Nanobody design against bacterial S23 ribosomal protein

Target, bacterial S23 ribosomal protein: MANFKELLVWQKSIDFVTEIYRITGSFPKDEMYGLVSQIRRASVSIPSNIAEGNSRRSKLDYLQFLKIARGSCAEVETQLIISKNLNYLNEENYKKLNEHIIEISKMLNGLINSLQ

Starting nanobody, numbered sequentially along the chain: EVQLVESGGGVVQPGGSLRLSCAASGFTVSTADMYWYRQAAGIERELIASINSLGGTIYVKSVKGRFTISRDNSENTMYLQMNSLRAEDTGLYYCAKLRPVSPDRGYVRVRDNAYWGQGTLVTVSS

Predicted complex (target, then binder):
Amino acid sequence: MANFKELLVWQKSIDFVTEIYRITGSFPKDEMYGLVSQIRRASVSIPSNIAEGNSRRSKLDYLQFLKIARGSCAEVETQLIISKNLNYLNEENYKKLNEHIIEISKMLNGLINSLQ
Amino acid sequence: EVQLVESGGGVVQPGGSLRLSCAASGFTVSTADMYWYRQAAGIERELIASINSLGGTIYVKSVKGRFTISRDNSENTMYLQMNSLRAEDTGLYYCAKLRPVSPDRGYVRVRDNAYWGQGTLVTVSS
């Protein structure tokens, strides 16, 4: 069995998804099929792609999935900015989530570099 | 200085229960990512449960539904309630607290970036 659950970046990304679901639960109901759906999908993509890449036997496949996960980090970062500008996120929650997603993105870069 | 002290291990019959404690100092349990590992003889430590700063929990398949991780902020202590114990649960149980994360070390595992307790022995036998 692949040990992706022990990867630090995977653990951190799971925590982040949990926080995204908790915080977006207070977004306007009009956004459930709009912004909420989009940010939750992008956030879930991060640990999902880490896990799928880690489960592959090919180093090139692993790198491809990790780069997809990193792209999803940029997508979430953008969506957090949108959420703040629409006043769905207060400054405190925005800062926490933004720092968290930046940390995950840096960790993904470190993992990608370690494989090249 | 971060310190973790496990207690509550002992000998118990199959089907029995134990509650393990992890007394912490040097940080606040409620704001930390913390973990339970176990180590059977001749095997590497394995992650069995985690609790994050928001109270979110993750369990491995072999313990899900039988073990419950929790914490008590007034005692600065993390717990592992173990029910329906089986012989294969025998082992040395460790609590762990994640060290501060360096972004350039995203490839490391939790076990390689943690503070550890000394472990407490659980023996499940008739």

All structures and effects on binding were computed, not measured.

Round 1. Following S50L+N52I, the binder was predicted to bind more weakly, so the starting design remained the parent sequence. In CDR2, binder S50 had grazed target Q11, and binder N52 had hydrogen-bonded to target D15. An isoleucine side chain cannot make that bond, which may have contributed, but the variant could not be placed reliably on the target.

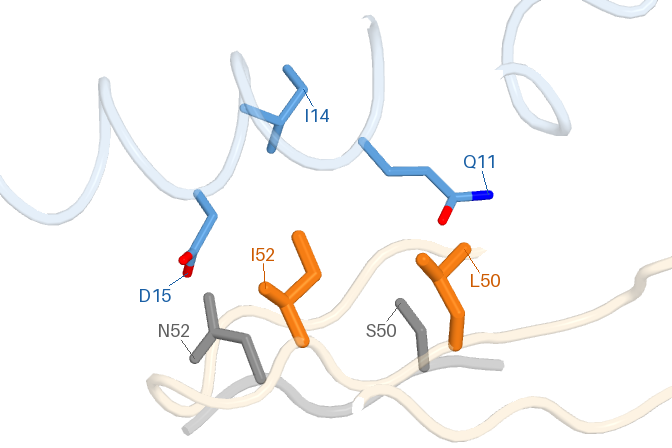
S50L+N52I beside target Q11, I14 and D15, with old side chains gray, new ones orange and target residues blue. Each close-up shows one of several predicted models, with close polar atoms joined by dashes; the description keeps to bonds found in a majority of the models.

Round 2. The effect of N52Y+L98Y+G106F on predicted binding was highly detrimental, and the changes were dropped. Binder N52 had engaged target D15, while in CDR3, L98 had rested against target L8 and G106 had brushed target L8, V9 and M107. The added rings may have crowded the interface, though no dependable structure emerged to show this.

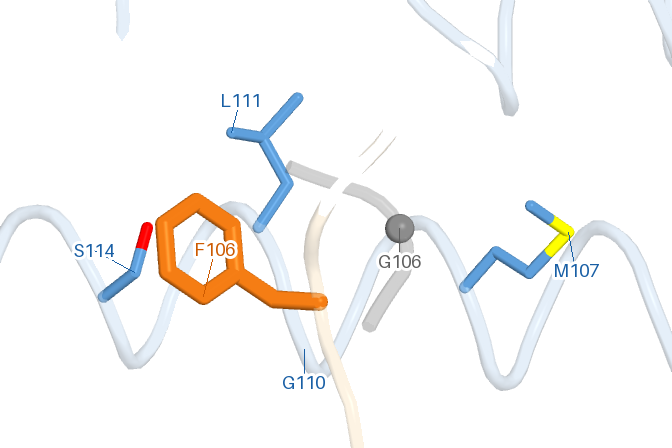
G106F, overlaid on the parent's pose, near target M107, G110, L111 and S114.

Round 3. For V101W+Y107T+R111K, modelled binding deteriorated sharply relative to the parent sequence, which was retained. These CDR3 residues had supplied nonpolar contacts, V101 with target L8 and Y107 with target L111 and S114, plus a salt bridge from R111 to target E6. Lysine preserved the charge but offered fewer hydrogen-bonding options. The variant's placement was uncertain, and no single change could be blamed.

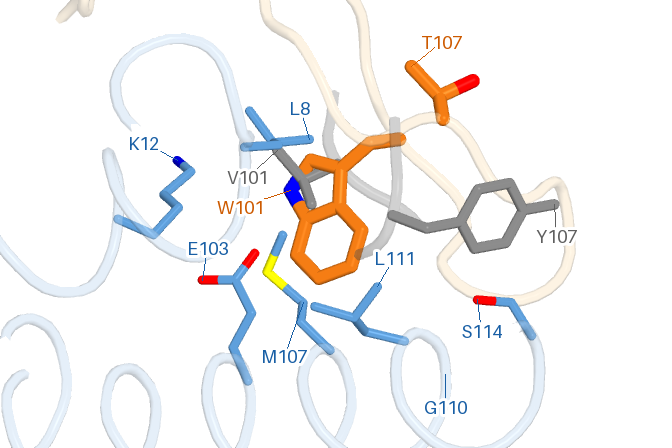
V101W+Y107T, overlaid on the parent's pose, with target residues including L8, L111 and S114.

Round 4. Relative to the parent sequence, D104I+Y107H+R111D greatly weakened the predicted association and was discarded. Binder D104 had only skimmed target G110, and histidine shrank the ring facing target L111. R111D put a negative charge where the binder had paired with target E6, so repulsion was plausible, although the new contacts were unresolved.

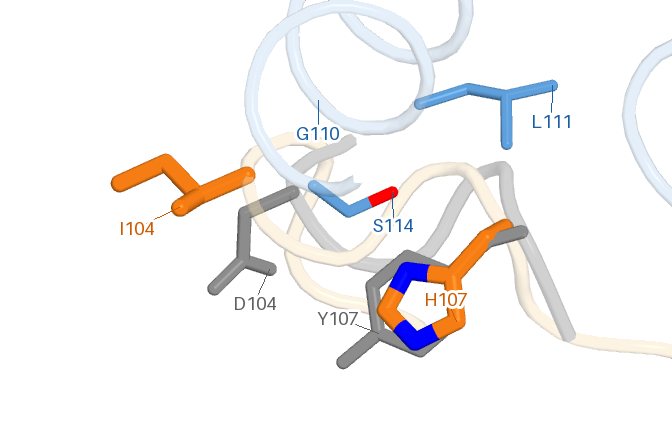
D104I+Y107H near target G110, L111 and S114.

Round 5. With D33N+Y35T+Y107S, predicted affinity fell steeply, and the parent sequence stood. In CDR1, D33N removed the charge behind a salt bridge to target K12, and Y35T shortened a side chain lying close to target Q11. Y107S removed the ring next to target L111. Any of these could have mattered, since no reliable complex was obtained.

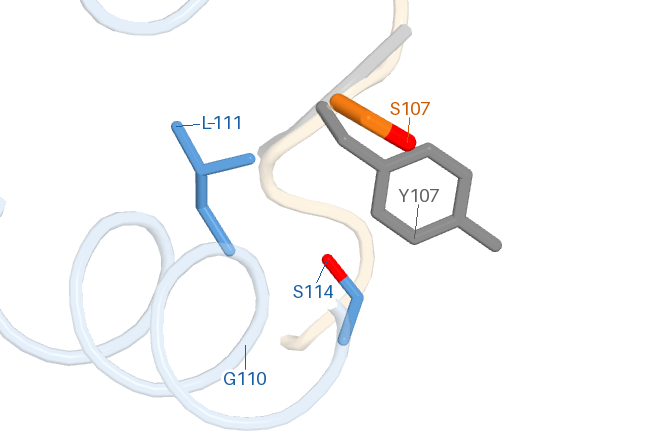
Y107S beside target G110, L111 and S114.

Round 6. The effect of D33Q+G106Y+R109H on computed binding was strongly negative, and it was not kept. The binder again lost the charge facing target K12, and its R109, which had lain against target E6, was replaced. As in round 2, a ring took the place of binder G106, perhaps straining CDR3, but the model was too uncertain to confirm it.

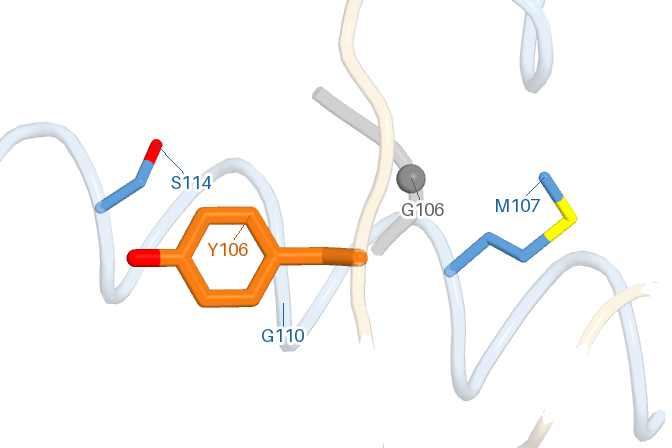
G106Y, overlaid on the parent's pose, near target M107, G110 and S114.

Round 7. Following N52P+L54M+Y107L, the binder was predicted to bind more strongly and became the parent sequence. Binder P52 still touched target D15 but lost the hydrogen bond. Binder M54 kept the contact with target E19 and added both contact and a backbone hydrogen bond with D15, while binder S50 gained a hydrogen bond to target Q11. These CDR2 gains apparently outweighed losses in CDR3, where L107 had no stable partner and R109 loosened from target E6.

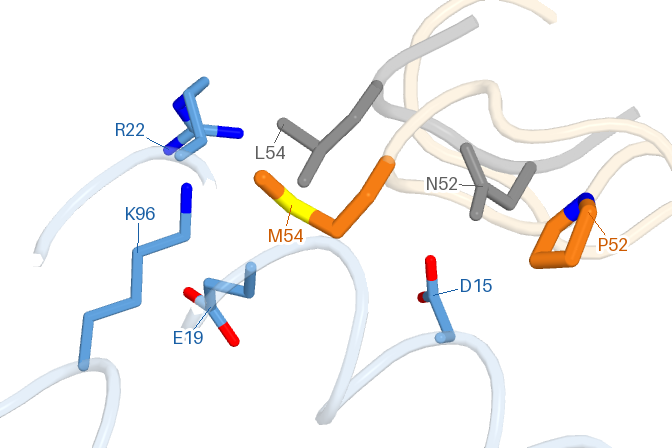
N52P+L54M with target D15, E19, R22 and K96.

Round 8. The effect of M54K+I58K+R109N on predicted binding was severely detrimental, and the changes were dropped. Binder I58, in CDR2, had covered target W10 and I14, a nonpolar patch likely to suit lysine poorly. Binder M54 had lain along target D15 and E19, but target R22 and K96 were nearby and might have repelled a positive charge. Binder R109 had made only marginal contact. No trustworthy structure was available to test these ideas.

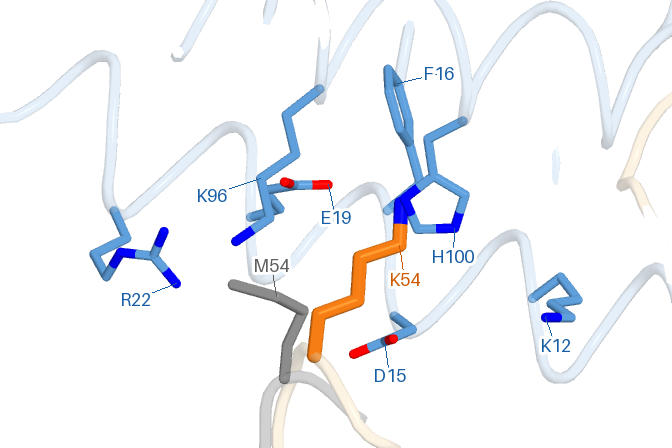
M54K, overlaid on the parent's pose, among target residues including D15, E19, R22 and K96.

Round 9. For P52M+L107Y, modelled binding improved greatly, and both changes were carried forward. Binder M52 reached target Q11 as well as D15, and the restored binder Y107 again lay against target L111 and S114. Binder S53 also gained a backbone hydrogen bond to target D15, while binder M54 and I58 reached target F16 and Q11, respectively. A flexible methionine may have let CDR2 settle closer, but its share could not be separated from that of the tyrosine.

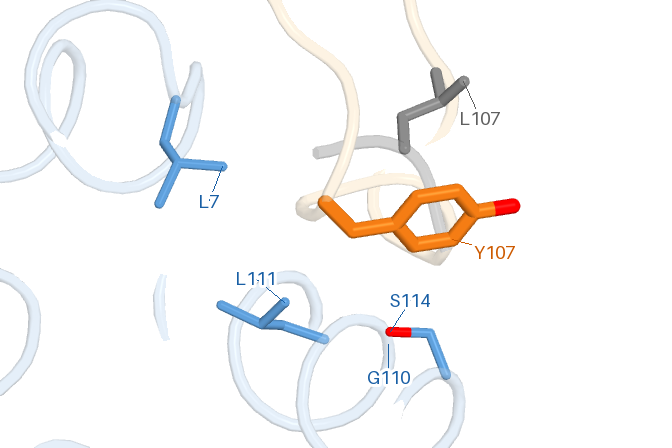
L107Y with target L7, G110, L111 and S114.

Round 10. Relative to the parent sequence, M52E+G56A+P103V greatly weakened the predicted association and was discarded. Binder E52 still met target Q11 and D15, setting one carboxylate beside another, and the contacts just gained by binder S53, M54 and I58 disappeared. Repulsion was a likely cause. Binder A56 traded a backbone bond to target D15 for contact with T18, and a new backbone bond between V103 in CDR3 and target M107 did not make up the loss.

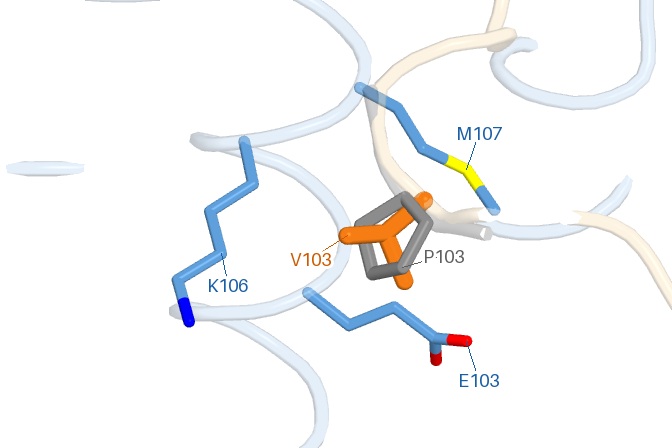
P103V beside target E103, K106 and M107.

Round 11. With G56A+V108G+A114V, predicted affinity rose, giving a new parent sequence. This time binder A56 kept the backbone hydrogen bond to target D15 while nestling against I14, D15 and T18, a plausible benefit of the added methyl group. Binder G108 kept its backbone bond to target L8, although it and binder V101 lost their nonpolar contact with that residue. Binder V110 gained contact with target E6 and Q11, and binder Y107 with target G110. Binder position 114 had no lasting contact before or after, and no change was tested alone.

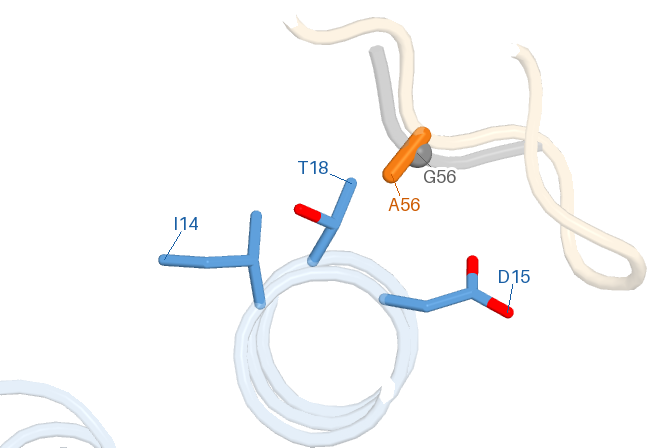
G56A with target I14, D15 and T18.

Round 12. The effect of M52S+I58T+P103W on computed binding was strongly negative, and the parent sequence stood. Binder S52 hydrogen-bonded to target D15 but lacked methionine's reach to Q11 and K12, and binder S53 lost its bonds to D15. Binder T58 kept target W10 but lost Q11 and I14, while binder W103 exchanged target K106 for K12 and M107. The shorter, polar CDR2 side chains probably left the target helix less well covered.

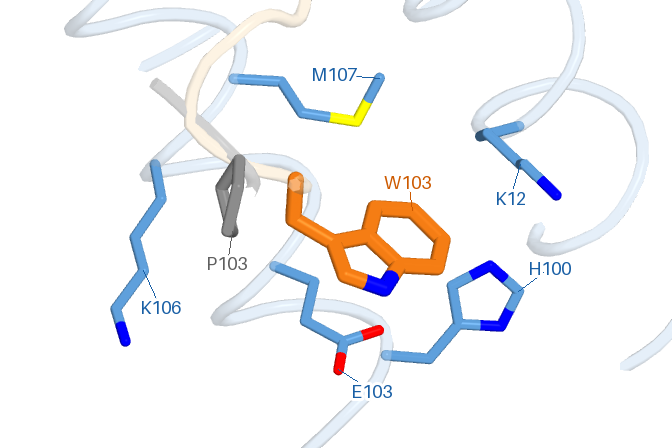
P103W among target K12, H100, E103, K106 and M107.

Round 13. Following M54V+G106F+Y107F, the binder was predicted to bind more weakly, and the changes were dropped. Binder V54 retained target D15 and E19 and added a backbone bond to R22, but no longer reached F16, K96 or H100. Binder F106 only grazed target M107, and binder F107 kept the tyrosine's contacts. The shorter reach at 54 was thus a plausible cause, though binder A56 also lost target T18 and binder V110 loosened from target E6.

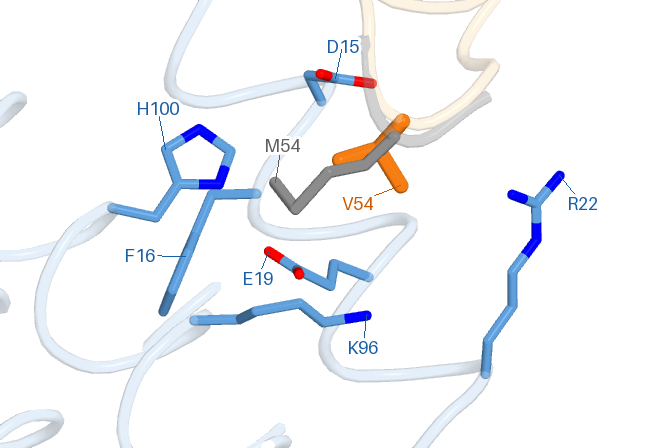
M54V with target D15, F16, E19, R22, K96 and H100.

Round 14. The effect of M54L+S102D on predicted binding was roughly neutral, so the parent sequence was retained. Binder L54 kept all of methionine's partners except target F16, suggesting that leucine was long enough here. Binder position 102 made no stable contact as either residue. Elsewhere in CDR3, V101 regained target L8, while V110 and R111 lost some contact around target E6.

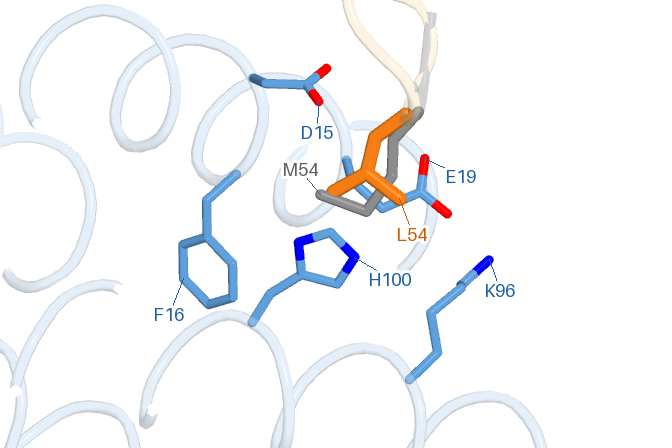
M54L with target D15, F16, E19, K96 and H100.

Round 15. For M52L+M54L, modelled binding deteriorated sharply, and the pair was discarded. CDR2 shifted along the target: binder L52 left target Q11 and K12 to lie against D15 and E19, and binder L54 moved its backbone bonding from target D15 to E19 and R22. Because M54L had been tolerated in round 14, the branched leucine at 52, alone or together with L54, was the likelier cause.

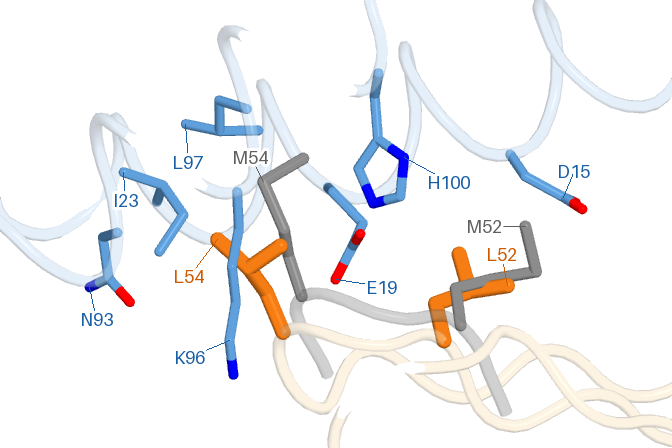
M52L+M54L, with the parent overlaid on the new pose, near target residues including D15, E19, I23 and K96.

The best design came from round 11 and was predicted to bind far better than the start, from which it differed by N52M+L54M+G56A+V108G+A114V.

Final sequence: EVQLVESGGGVVQPGGSLRLSCAASGFTVSTADMYWYRQAAGIERELIASIMSMGATIYVKSVKGRFTISRDNSENTMYLQMNSLRAEDTGLYYCAKLRPVSPDRGYGRVRDNVYWGQGTLVTVSS

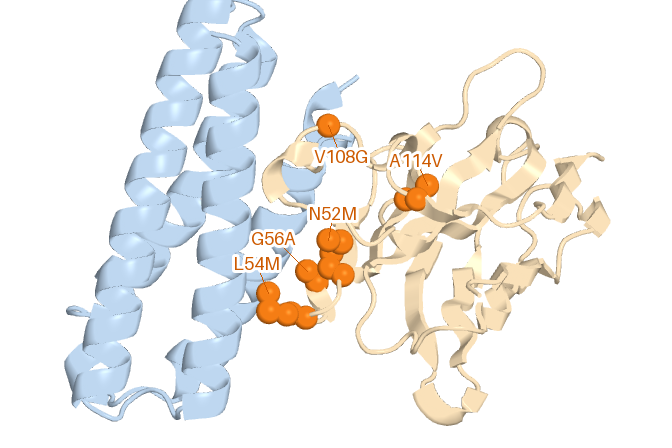
The whole final complex, with the target pale blue, the binder pale orange and side chains that differ from the start as orange spheres.

Overall, the predictions favored a CDR2 that surrounded target D15 with hydrogen bonds, mostly from the backbone of binder positions 53 to 56, and covered the adjoining helix with nonpolar side chains. On the binder, that meant methionine at 52, methionine or leucine at 54, a small alanine at 56 and isoleucine at 58, with S50 bonding to target Q11.

In CDR3, the favored design held an aromatic ring at 107 against target G110, L111 and S114, and made backbone bonds from 108 and 110 to target L8 and E6. It also kept salt bridges from binder D33 to target K12 and from binder R111 to target E6, which further hydrogen-bonded to framework Y37.

The predictions disfavored binders with an acidic, short or branched residue in place of M52, lysine or valine at 54, a polar residue at 58, a ring at 106, or replacements for D33 or R111. Each of these was tried alongside other changes, so the individual preferences remained inferences.